# Antibody variants against the RWD domain of RNF25

The binder covers a largely helical surface on the RWD domain of the mouse E3 ubiquitin-protein ligase RNF25. Two helices and their connecting loop form most of the site, where small hydrophobic patches lie among lysines and acidic side chains.

Target sequence: SEVEVLESIYLDELQVMKGNGRSPWEIFITLHPATAEVQDSQFVCFTLVLRIPVQYPHEVPQISIRNPRGLSDEQIHKISQALGHVAKEGLGTAMLYELIEKGKEILTDN

Starting antibody Fv: VH: QVQLVQSGAEVKKPGSSVKVSCKASGYTSSIDPFSWVRQAPGQGLEWMGRINPVLGYPNYAQKFQGRVTITADKSTSTAYMELSSLRSEDTAVYYCARLEISSLSDEAKEYWGQGTTVTVSS VL: QSVLTQPPSASGTPGQRVTISCSGSSSNIGIFGANWYQQLPGTAPKLLIYDDDARARGVPDRFSGSKSGTSASLAISGLQSEDEADYYCAAIDRSISERVFGGGIKLTVL

Structure prediction before any mutation:
């Protein structure tokens, strides 16, 4: 049901790959700064991939960054670390929305 | 200029409740969680719980489950911690804190409120 | 009764290097690492180190952190009288989905 809430918030921006007995659920969303109309921020984005384990939210999702644009390897590493930190701080509660919004906030503030 | 300002000290009787507020100012982030930590006199730090103000789902330490309620008001950037069925052992300084991880070029910073002394005595 | 174990006290002389330890487990420090806090008398705690070895904003580089297996260490080089304080380690524990603190260690500067 958390995923259904996300689908209603992000609509077609969110791609959901349902899990089965062999594969976990995965969420894909390409993130842009909220101020994408600023010249430099229009070219900054990445795709956030969240792989949701069976024990979620008592295990953190696996976080991957795909197709980064306008970001250095150092910045990608820092984004991954920041999102990992958000995830562990959210352990025990629904955290997917928080992860998505934090990704957007990091891009917007930088 | 980022500050967390907590409500004032309180003296309470056993069996009552206390609600401590924590107002964030100077913050631009609306999604960073609030955490609550207490410290009894002469004792160490004890994590009570956290809340993400966006979805409003708190996480509580098991020790306080059933007695603590943590809420947040996004419109005022304020978090609240209410502890019920107070006992003398609940006498402590109660702190709120927020971790800021918002800059790709800056190190993290954690902001702490000034603390709220709650005294439970008959 | 702390999930993370710290010795109750330590001491050093000005200019000395002091190392403060924190013992955890595979469910906390082993997975998610440790943070370190300094608490001066009568004040709120201050984050010194996060994610094992990253210094928080404004923390002098004479403070350093490390992790070995399920244990964390905080080193203070060039010890100063104002470093006299209580020091706490902290970690997220997966088995209980909570943040936990060590019992704290009182550092005396002689």
């Amino acid at each position: 049901s958390e995923v259904e809430v996300l689908e209603s918030i992000y609509l077609d921006e969110l791609q959901v790959m349902k899990g089965n007995g062999r594969s976990p659920w995965e969420i894909f969303i390409t993130l842009h700064p909220a101020t994408a109309e600023v010249q430099d921020s229009q070219f900054v984005c990445f795709t956030l991939v969240l792989r949701i384990p069976v024990q979620y939210p008592h295990e953190v999702p696996q976080i991957s960054i795909r197709n980064p644009r306008g970001l250095s390897d150092e910045q990608i590493h820092k984004i991954s670390q920041a999102l990992g930190h958000v995830a562990k701080e959210g352990l025990g509660t629904a955290m997917l929305y928080e992860l998505i919004e934090k990704g957007k906030e990091i891009l917007t503030d930088n | 200029q980022v500050q967390l300002v907590q409500s004032g000290a309180e003296v309470k009787k056993p069996g009552s409740s206390v609600k401590v507020s924590c107002k964030a100012s100077g913050y631009t982030s609306s999604i960073d969680p609030f955490s609550w930590v207490r410290q009894a006199p002469g004792q160490g730090l004890e994590w009570m719980g956290r809340i993400n103000p966006v979805l409003g789902y708190p996480n509580y330490a098991q020790k306080f489950q059933g007695r603590v309620t943590i809420t947040a008001d996004k419109s005022t950037s304020t978090a609240y911690m209410e502890l019920s069925s107070l006992r003398s052992e609940d006498t402590a300084v109660y702190y709120c804190a927020r971790l800021e991880i918002s800059s790709l070029s800056d190190e993290a910073k954690e902001y702490w409120g000034q603390g709220t002394t709650v005294t439970v005595s008959s | 009764q702390s999930v993370l174990t710290q010795p109750p006290s330590a001491s050093g002389t000005p200019g000395q290097r002091v190392t403060i330890s924190c013992s955890g487990s595979s469910s906390n420090i082993g997975i998610f690492g440790a943070n370190w806090y300094q608490q001066l008398p009568g004040t709120a705690p201050k984050l010194l180190i996060y994610d094992d070895d990253a210094r928080a904003r404004g923390v002098p580089d004479r403070f350093s952190g490390s992790k070995s297996g399920t244990s964390a260490s905080l080193a203070i080089s060039g010890l100063q009288s104002e470093d006299e304080a209580d020091y706490y380690c902290a970690a997220i524990d997966r088995s209980i989905s909570e943040r936990v603190f060590g019992g704290g260690i009182k550092l005396t500067v002689l």

Numbering is sequential along each chain rather than following an antibody scheme. All structures and effects on binding are computed predictions, not measurements. Each candidate is compared with its parent, the best design so far.

## Candidate 1

Relative to the parent, heavy-chain Asp32→Ser and Ile101→Leu weaken the predicted association with the target.

In CDR-H1, Asp32 forms a salt bridge with target Lys102, despite lying near the like-charged Glu105. Serine keeps no stable contact. In CDR-H3, leucine retains the isoleucine's contact with target His85 but loses Ala82. Either loss could contribute, and neither mutation is kept.

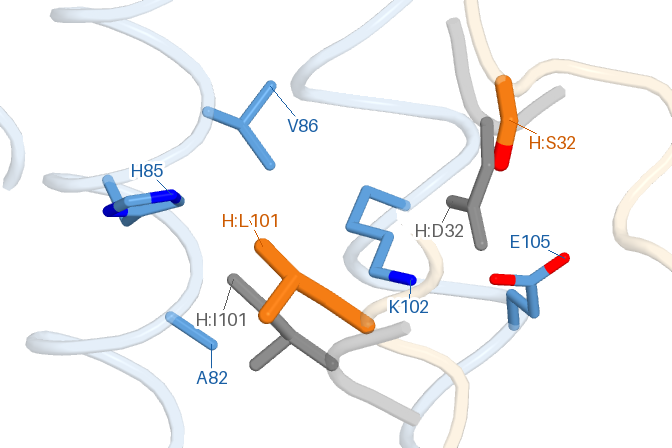
Heavy-chain Asp32→Ser and Ile101→Leu, with old side chains gray, new ones orange, and target residues including Ala82, His85 and Lys102 blue. Only one of the repeated predictions is pictured each time, with dashes for its possible hydrogen bonds; the text goes by what most predictions agree on, which may be fewer bonds.

## Candidate 2

In the variant with heavy-chain Pro58→Tyr and light-chain Asp51→Ser and Asp93→Ser, the binder's modelled hold on the target is stronger.

Heavy-chain Tyr58, in CDR-H2, gains a backbone hydrogen bond to target Thr93, perhaps because removing proline frees the main chain. Light-chain Ser51, in CDR-L2, trades a salt bridge with target Lys88 for hydrogen bonds to His85 and Lys88. Light-chain position 93 only grazes target Leu91, before and after. The contributions cannot be separated, and all three mutations enter the new parent.

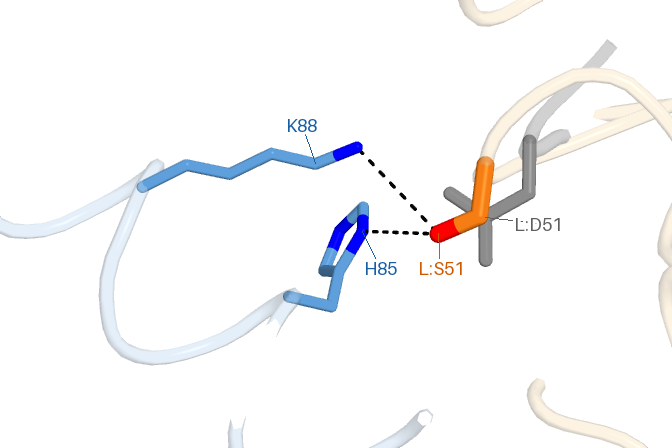
Light-chain Asp51→Ser beside target His85 and Lys88.

## Candidate 3

For binding to the target, heavy-chain Leu55→Arg with light-chain Ser51→Asp is predicted to be detrimental.

Arginine rests against target Tyr97 as leucine does, but brings a charge to a hydrophobic contact. Light-chain Asp51 recovers its salt bridge with target Lys88, while heavy-chain Arg50 loses its own with target Glu98. The cost cannot be assigned to one mutation, and the parent stays.

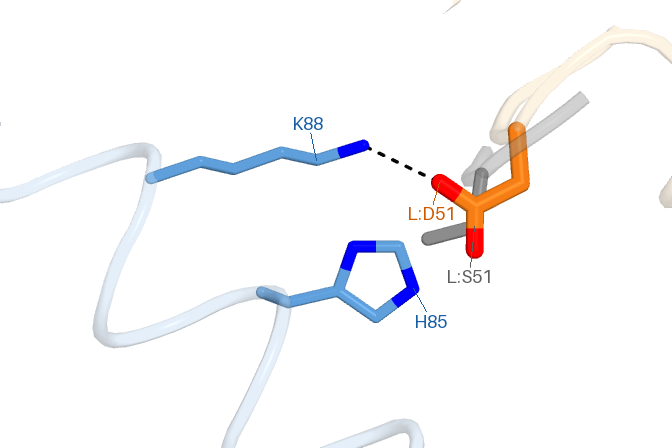
Light-chain Ser51→Asp with target His85 and Lys88.

## Candidate 4

For heavy-chain Ile31→Val and Tyr57→Thr with light-chain Ser51→Asp, the model expects binding to fall.

The shorter valine in CDR-H1 loses target Glu101, though its backbone bonds to Glu105. Threonine in CDR-H2 scarcely reaches target Ala94, against which the tyrosine sits. The aspartate again pairs with target Lys88, so reduced packing may outweigh the added polar contacts. The parent is retained.

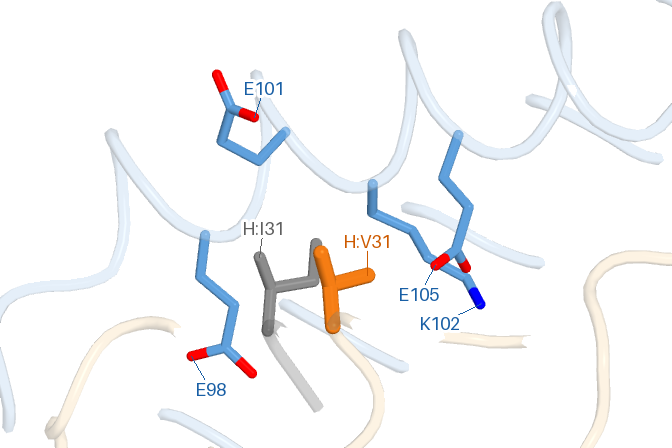
Heavy-chain Ile31→Val near target Glu101, Lys102 and Glu105.

## Candidate 5

The computed outcome of heavy-chain Ile101→Leu with light-chain Arg94→Ser is no real change in binding.

Leucine again gives up target Ala82, and serine in CDR-L3 removes the salt bridge to target Glu59. Neither contact appears essential, which points to heavy-chain Asp32→Ser as the likelier liability in candidate 1. Nothing is carried forward.

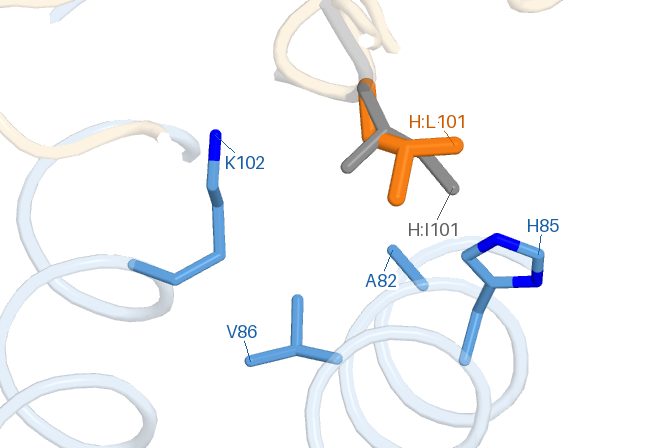
Heavy-chain Ile101→Leu among target Ala82, His85, Val86 and Lys102.

## Candidate 6

Relative to the parent, heavy-chain Leu55→Met and Ile101→Tyr do not alter the predicted association.

Methionine preserves a nonpolar contact with target Tyr97. The new tyrosine still covers target Ala82 and His85 and adds a hydrogen bond to the histidine. Elsewhere, salt bridges to target Glu59 and Glu98 disappear, possibly offsetting that bond. The parent stands.

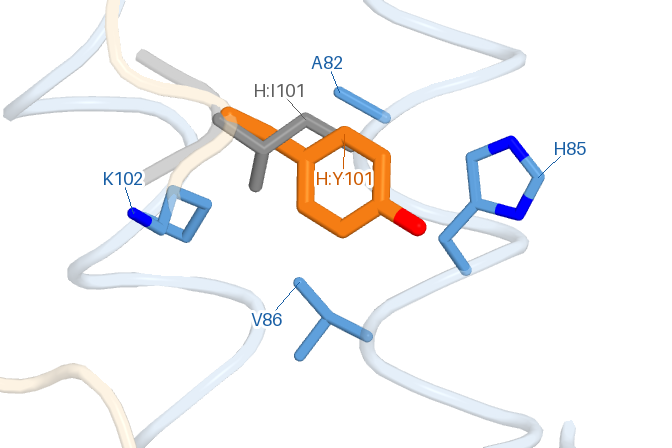
Heavy-chain Ile101→Tyr beside target Ala82 and His85.

## Candidate 7

In the variant with heavy-chain Ser29→His and Tyr57→Met, the modelled hold on the target is weaker.

Histidine in CDR-H1 keeps the serine's hydrogen bond to target Glu105 and adds packing, while methionine still meets target Ala94. These local contacts do not explain the decline. Heavy-chain Tyr58 and Asn59 do lose hydrogen bonds to target Thr93 and Leu91, suggesting that CDR-H2 sits differently. Both mutations are dropped.

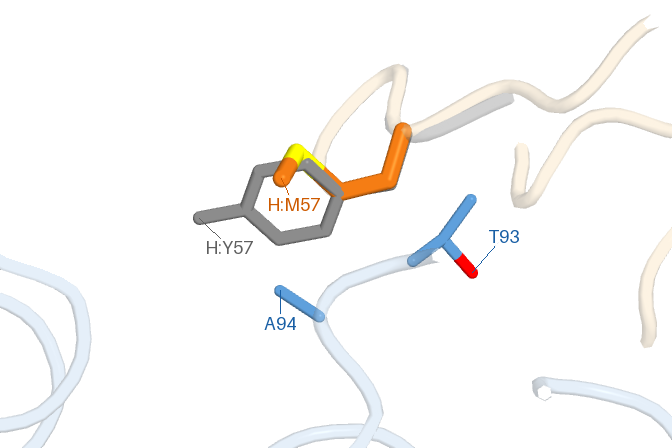
Heavy-chain Tyr57→Met next to target Thr93 and Ala94.

## Candidate 8

For binding to the target, heavy-chain Ser105→Gly with light-chain Arg94→Ser is predicted to be neutral.

Heavy-chain position 105, in CDR-H3, only brushes target Lys78 as either residue. Removing the light-chain arginine again breaks the salt bridge to target Glu59 without evident cost, as might be expected of a charge pair exposed to water. The parent is unchanged.

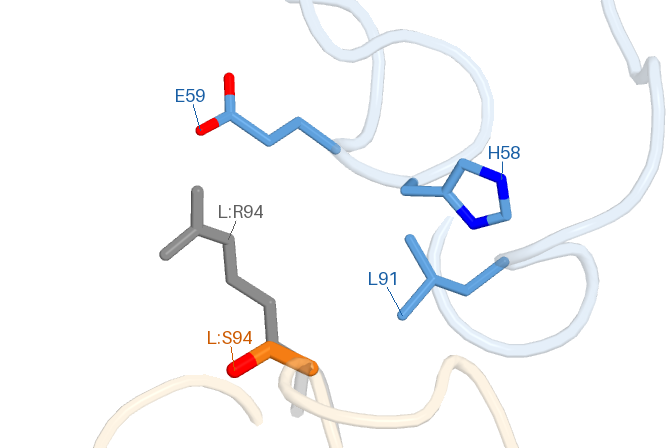
Light-chain Arg94→Ser near target His58, Glu59 and Leu91.

## Candidate 9

For heavy-chain Tyr57→Thr, Leu99→Phe and Ile101→Ser, the model expects binding to drop.

Phenylalanine in CDR-H3 settles against target His85, which leucine hardly reaches. However, threonine largely withdraws from target Ala94, and serine leaves target Ala82 and His85 for Lys102. Exchanging two bulky side chains for small polar ones may cost more than the ring supplies. The parent stays.

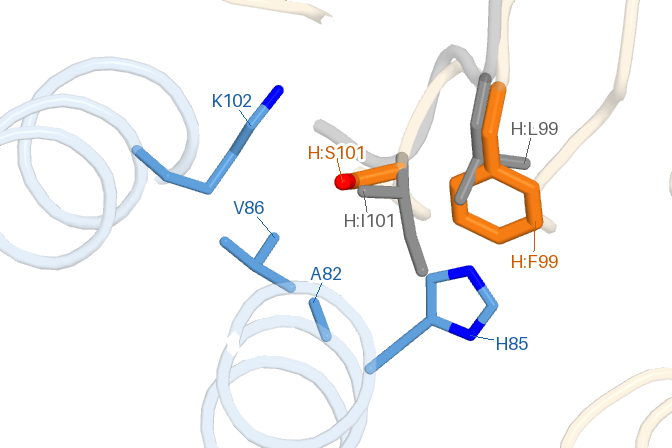
Heavy-chain Leu99→Phe and Ile101→Ser with target Ala82, His85 and Lys102.

## Candidate 10

The computed outcome of heavy-chain Leu99→Phe with light-chain Ala54→Glu is a slight gain in binding.

The phenylalanine again lies against target His85, while heavy-chain Ile101 and light-chain Tyr50 lose their contacts with it. The glutamate in CDR-L2 only skims target Gln81, where alanine has no lasting contact. Ring-to-ring packing is the more plausible source of the gain, though it is not isolated. Both mutations pass into the new parent.

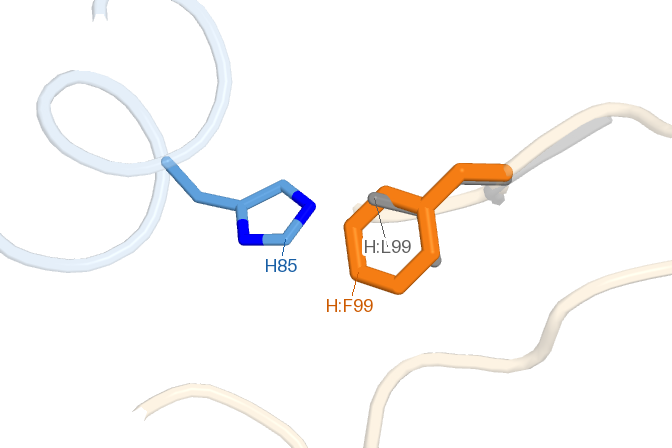
Heavy-chain Leu99→Phe beside target His85.

## Candidate 11

Relative to the parent, heavy-chain Arg50→His and Asn52→Arg weaken the predicted association.

In the parent's CDR-H2, Arg50 bonds to the backbone of target Glu89 and pairs with target Glu98, which also accepts a hydrogen bond from heavy-chain Asn52. The histidine instead meets target Gly90 and Thr93. The new arginine takes over the salt bridge and bonds to target Gly90, Thr93 and Ala94, but heavy-chain Tyr58 and Asn59 lose hydrogen bonds to that loop. The new contacts may not repay the rearrangement, and neither mutation is kept.

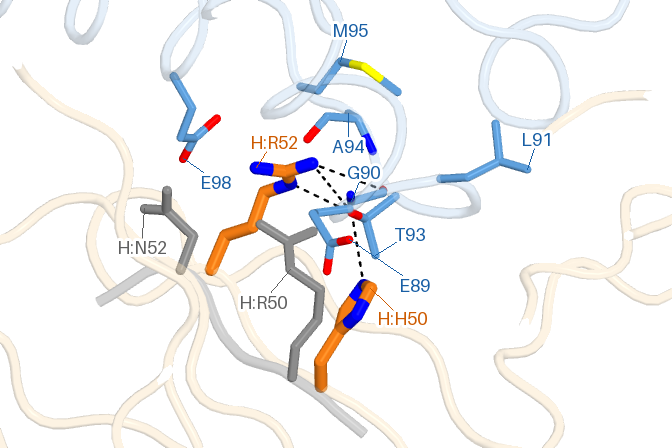
Heavy-chain Arg50→His and Asn52→Arg among target Glu89, Gly90, Thr93, Ala94 and Glu98.

## Candidate 12

In the variant with heavy-chain Ile31→Val and Ile101→Ser and light-chain Ser51→Asp, the modelled hold is essentially unchanged.

Valine keeps target Glu101 but loses Lys102 and Glu105, and heavy-chain Ser101 gives up target Ala82. The aspartate may compensate, turning marginal contacts into a hydrogen bond with target His85 and a salt bridge with Lys88. This tolerance casts suspicion on heavy-chain Tyr57→Thr in candidates 4 and 9, although their background differs. The parent remains.

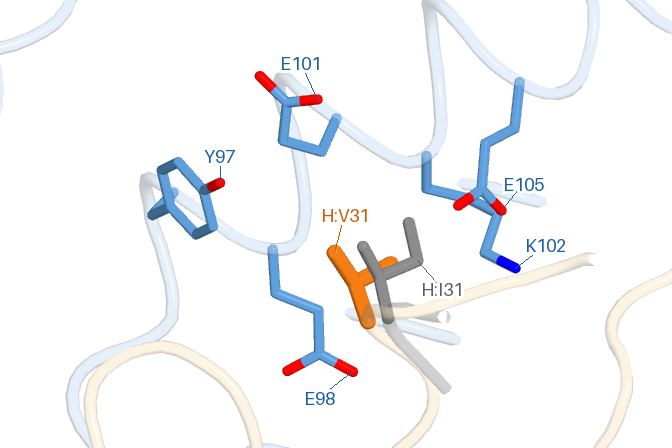
Heavy-chain Ile31→Val near target Glu98, Glu101, Lys102 and Glu105.

## Candidate 13

For binding to the target, heavy-chain Tyr58→Pro and Leu104→Tyr with light-chain Phe32→Leu are predicted to be strongly detrimental.

Proline removes the backbone bond to target Thr93. Tyrosine in CDR-H3 still contacts target Gln75, Ile106 and Asn110 and bonds to the last, but lacks the leucine's backbone bonds to target Lys78 and Asn110. Leucine in CDR-L1 still touches target Lys88 but loses the backbone bond to it, along with contacts to target Val60 and Leu91. Three separate patches are disturbed at once, so none takes sole blame. The parent is retained.

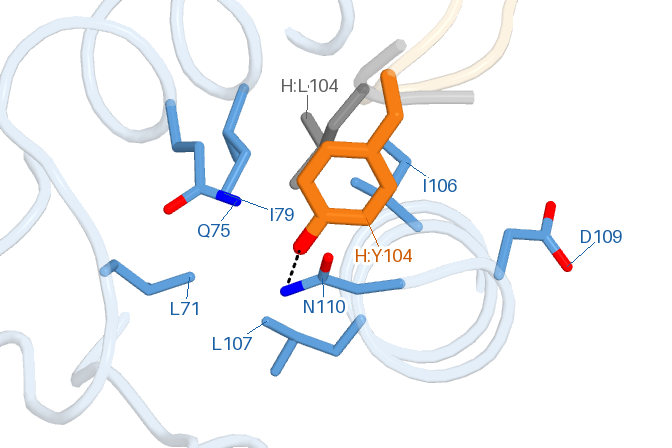
Heavy-chain Leu104→Tyr among target Gln75, Ile79, Ile106 and Asn110.

## Candidate 14

For heavy-chain Asn52→Phe with light-chain Ser51→Asp, the model expects binding to rise slightly.

Phenylalanine exchanges a hydrogen bond to target Glu98 for packing across Val86, Gly90 and Glu98, a patch that offers nonpolar surface to a ring. Where serine makes only glancing contact, aspartate bonds to target Gln81 and His85 and pairs with Lys88. Either change could supply the gain, and both are kept.

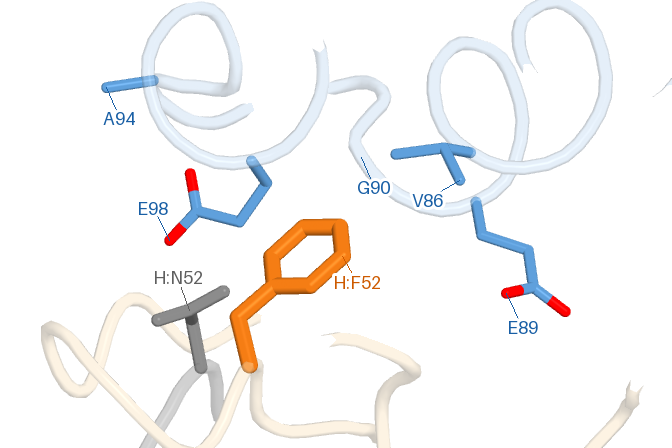
Heavy-chain Asn52→Phe beside target Val86, Gly90 and Glu98.

## The resulting design

Candidate 14 is the best overall, with predicted binding far better than the start. It carries heavy-chain Asn52→Phe, Pro58→Tyr and Leu99→Phe, and light-chain Ala54→Glu and Asp93→Ser. Light-chain position 51 is back to its starting aspartate.

Final sequence: VH: QVQLVQSGAEVKKPGSSVKVSCKASGYTSSIDPFSWVRQAPGQGLEWMGRIFPVLGYYNYAQKFQGRVTITADKSTSTAYMELSSLRSEDTAVYYCARFEISSLSDEAKEYWGQGTTVTVSS VL: QSVLTQPPSASGTPGQRVTISCSGSSSNIGIFGANWYQQLPGTAPKLLIYDDDERARGVPDRFSGSKSGTSASLAISGLQSEDEADYYCAAISRSISERVFGGGIKLTVL

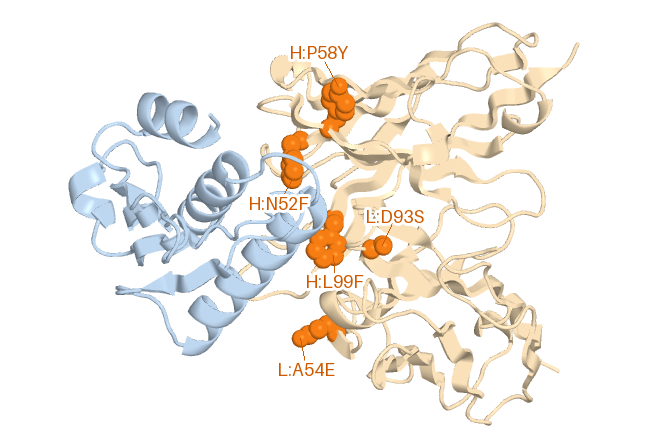
The final complex, with the target pale blue, the binder pale orange, and side chains that differ from the start as orange spheres.

## What the target wants from a binder

The predictions favor hydrophobic and aromatic contacts spread across the site, though each positional preference is inferred from combined mutations. On the heavy chain, these are Phe52 over target Val86 and Gly90, Tyr57 on target Ala94, Phe99 against target His85, Leu104 beside target Ile79 and Ile106, and leucine or methionine at position 55 against target Tyr97. Light-chain Phe32 covers target Val60, Lys88 and Leu91.

Among polar groups, they favor heavy-chain Asp32 opposite target Lys102 and heavy-chain Arg50 along the target backbone around Glu89. Light-chain position 51 accommodates aspartate or serine near target His85 and Lys88. Tyrosine appears preferable to proline at heavy-chain position 58, although its backbone bond is absent from the final model. Heavy-chain positions 101 and 105 and light-chain position 94 look more permissive.

The predictions argue against replacing heavy-chain Tyr57, putting arginine at heavy-chain position 55, moving the heavy-chain arginine from position 50 to 52, or disturbing heavy-chain Tyr58 and Leu104 together with light-chain Phe32. An added hydrogen bond or salt bridge does not reliably improve predicted binding when packing or backbone contacts are lost elsewhere.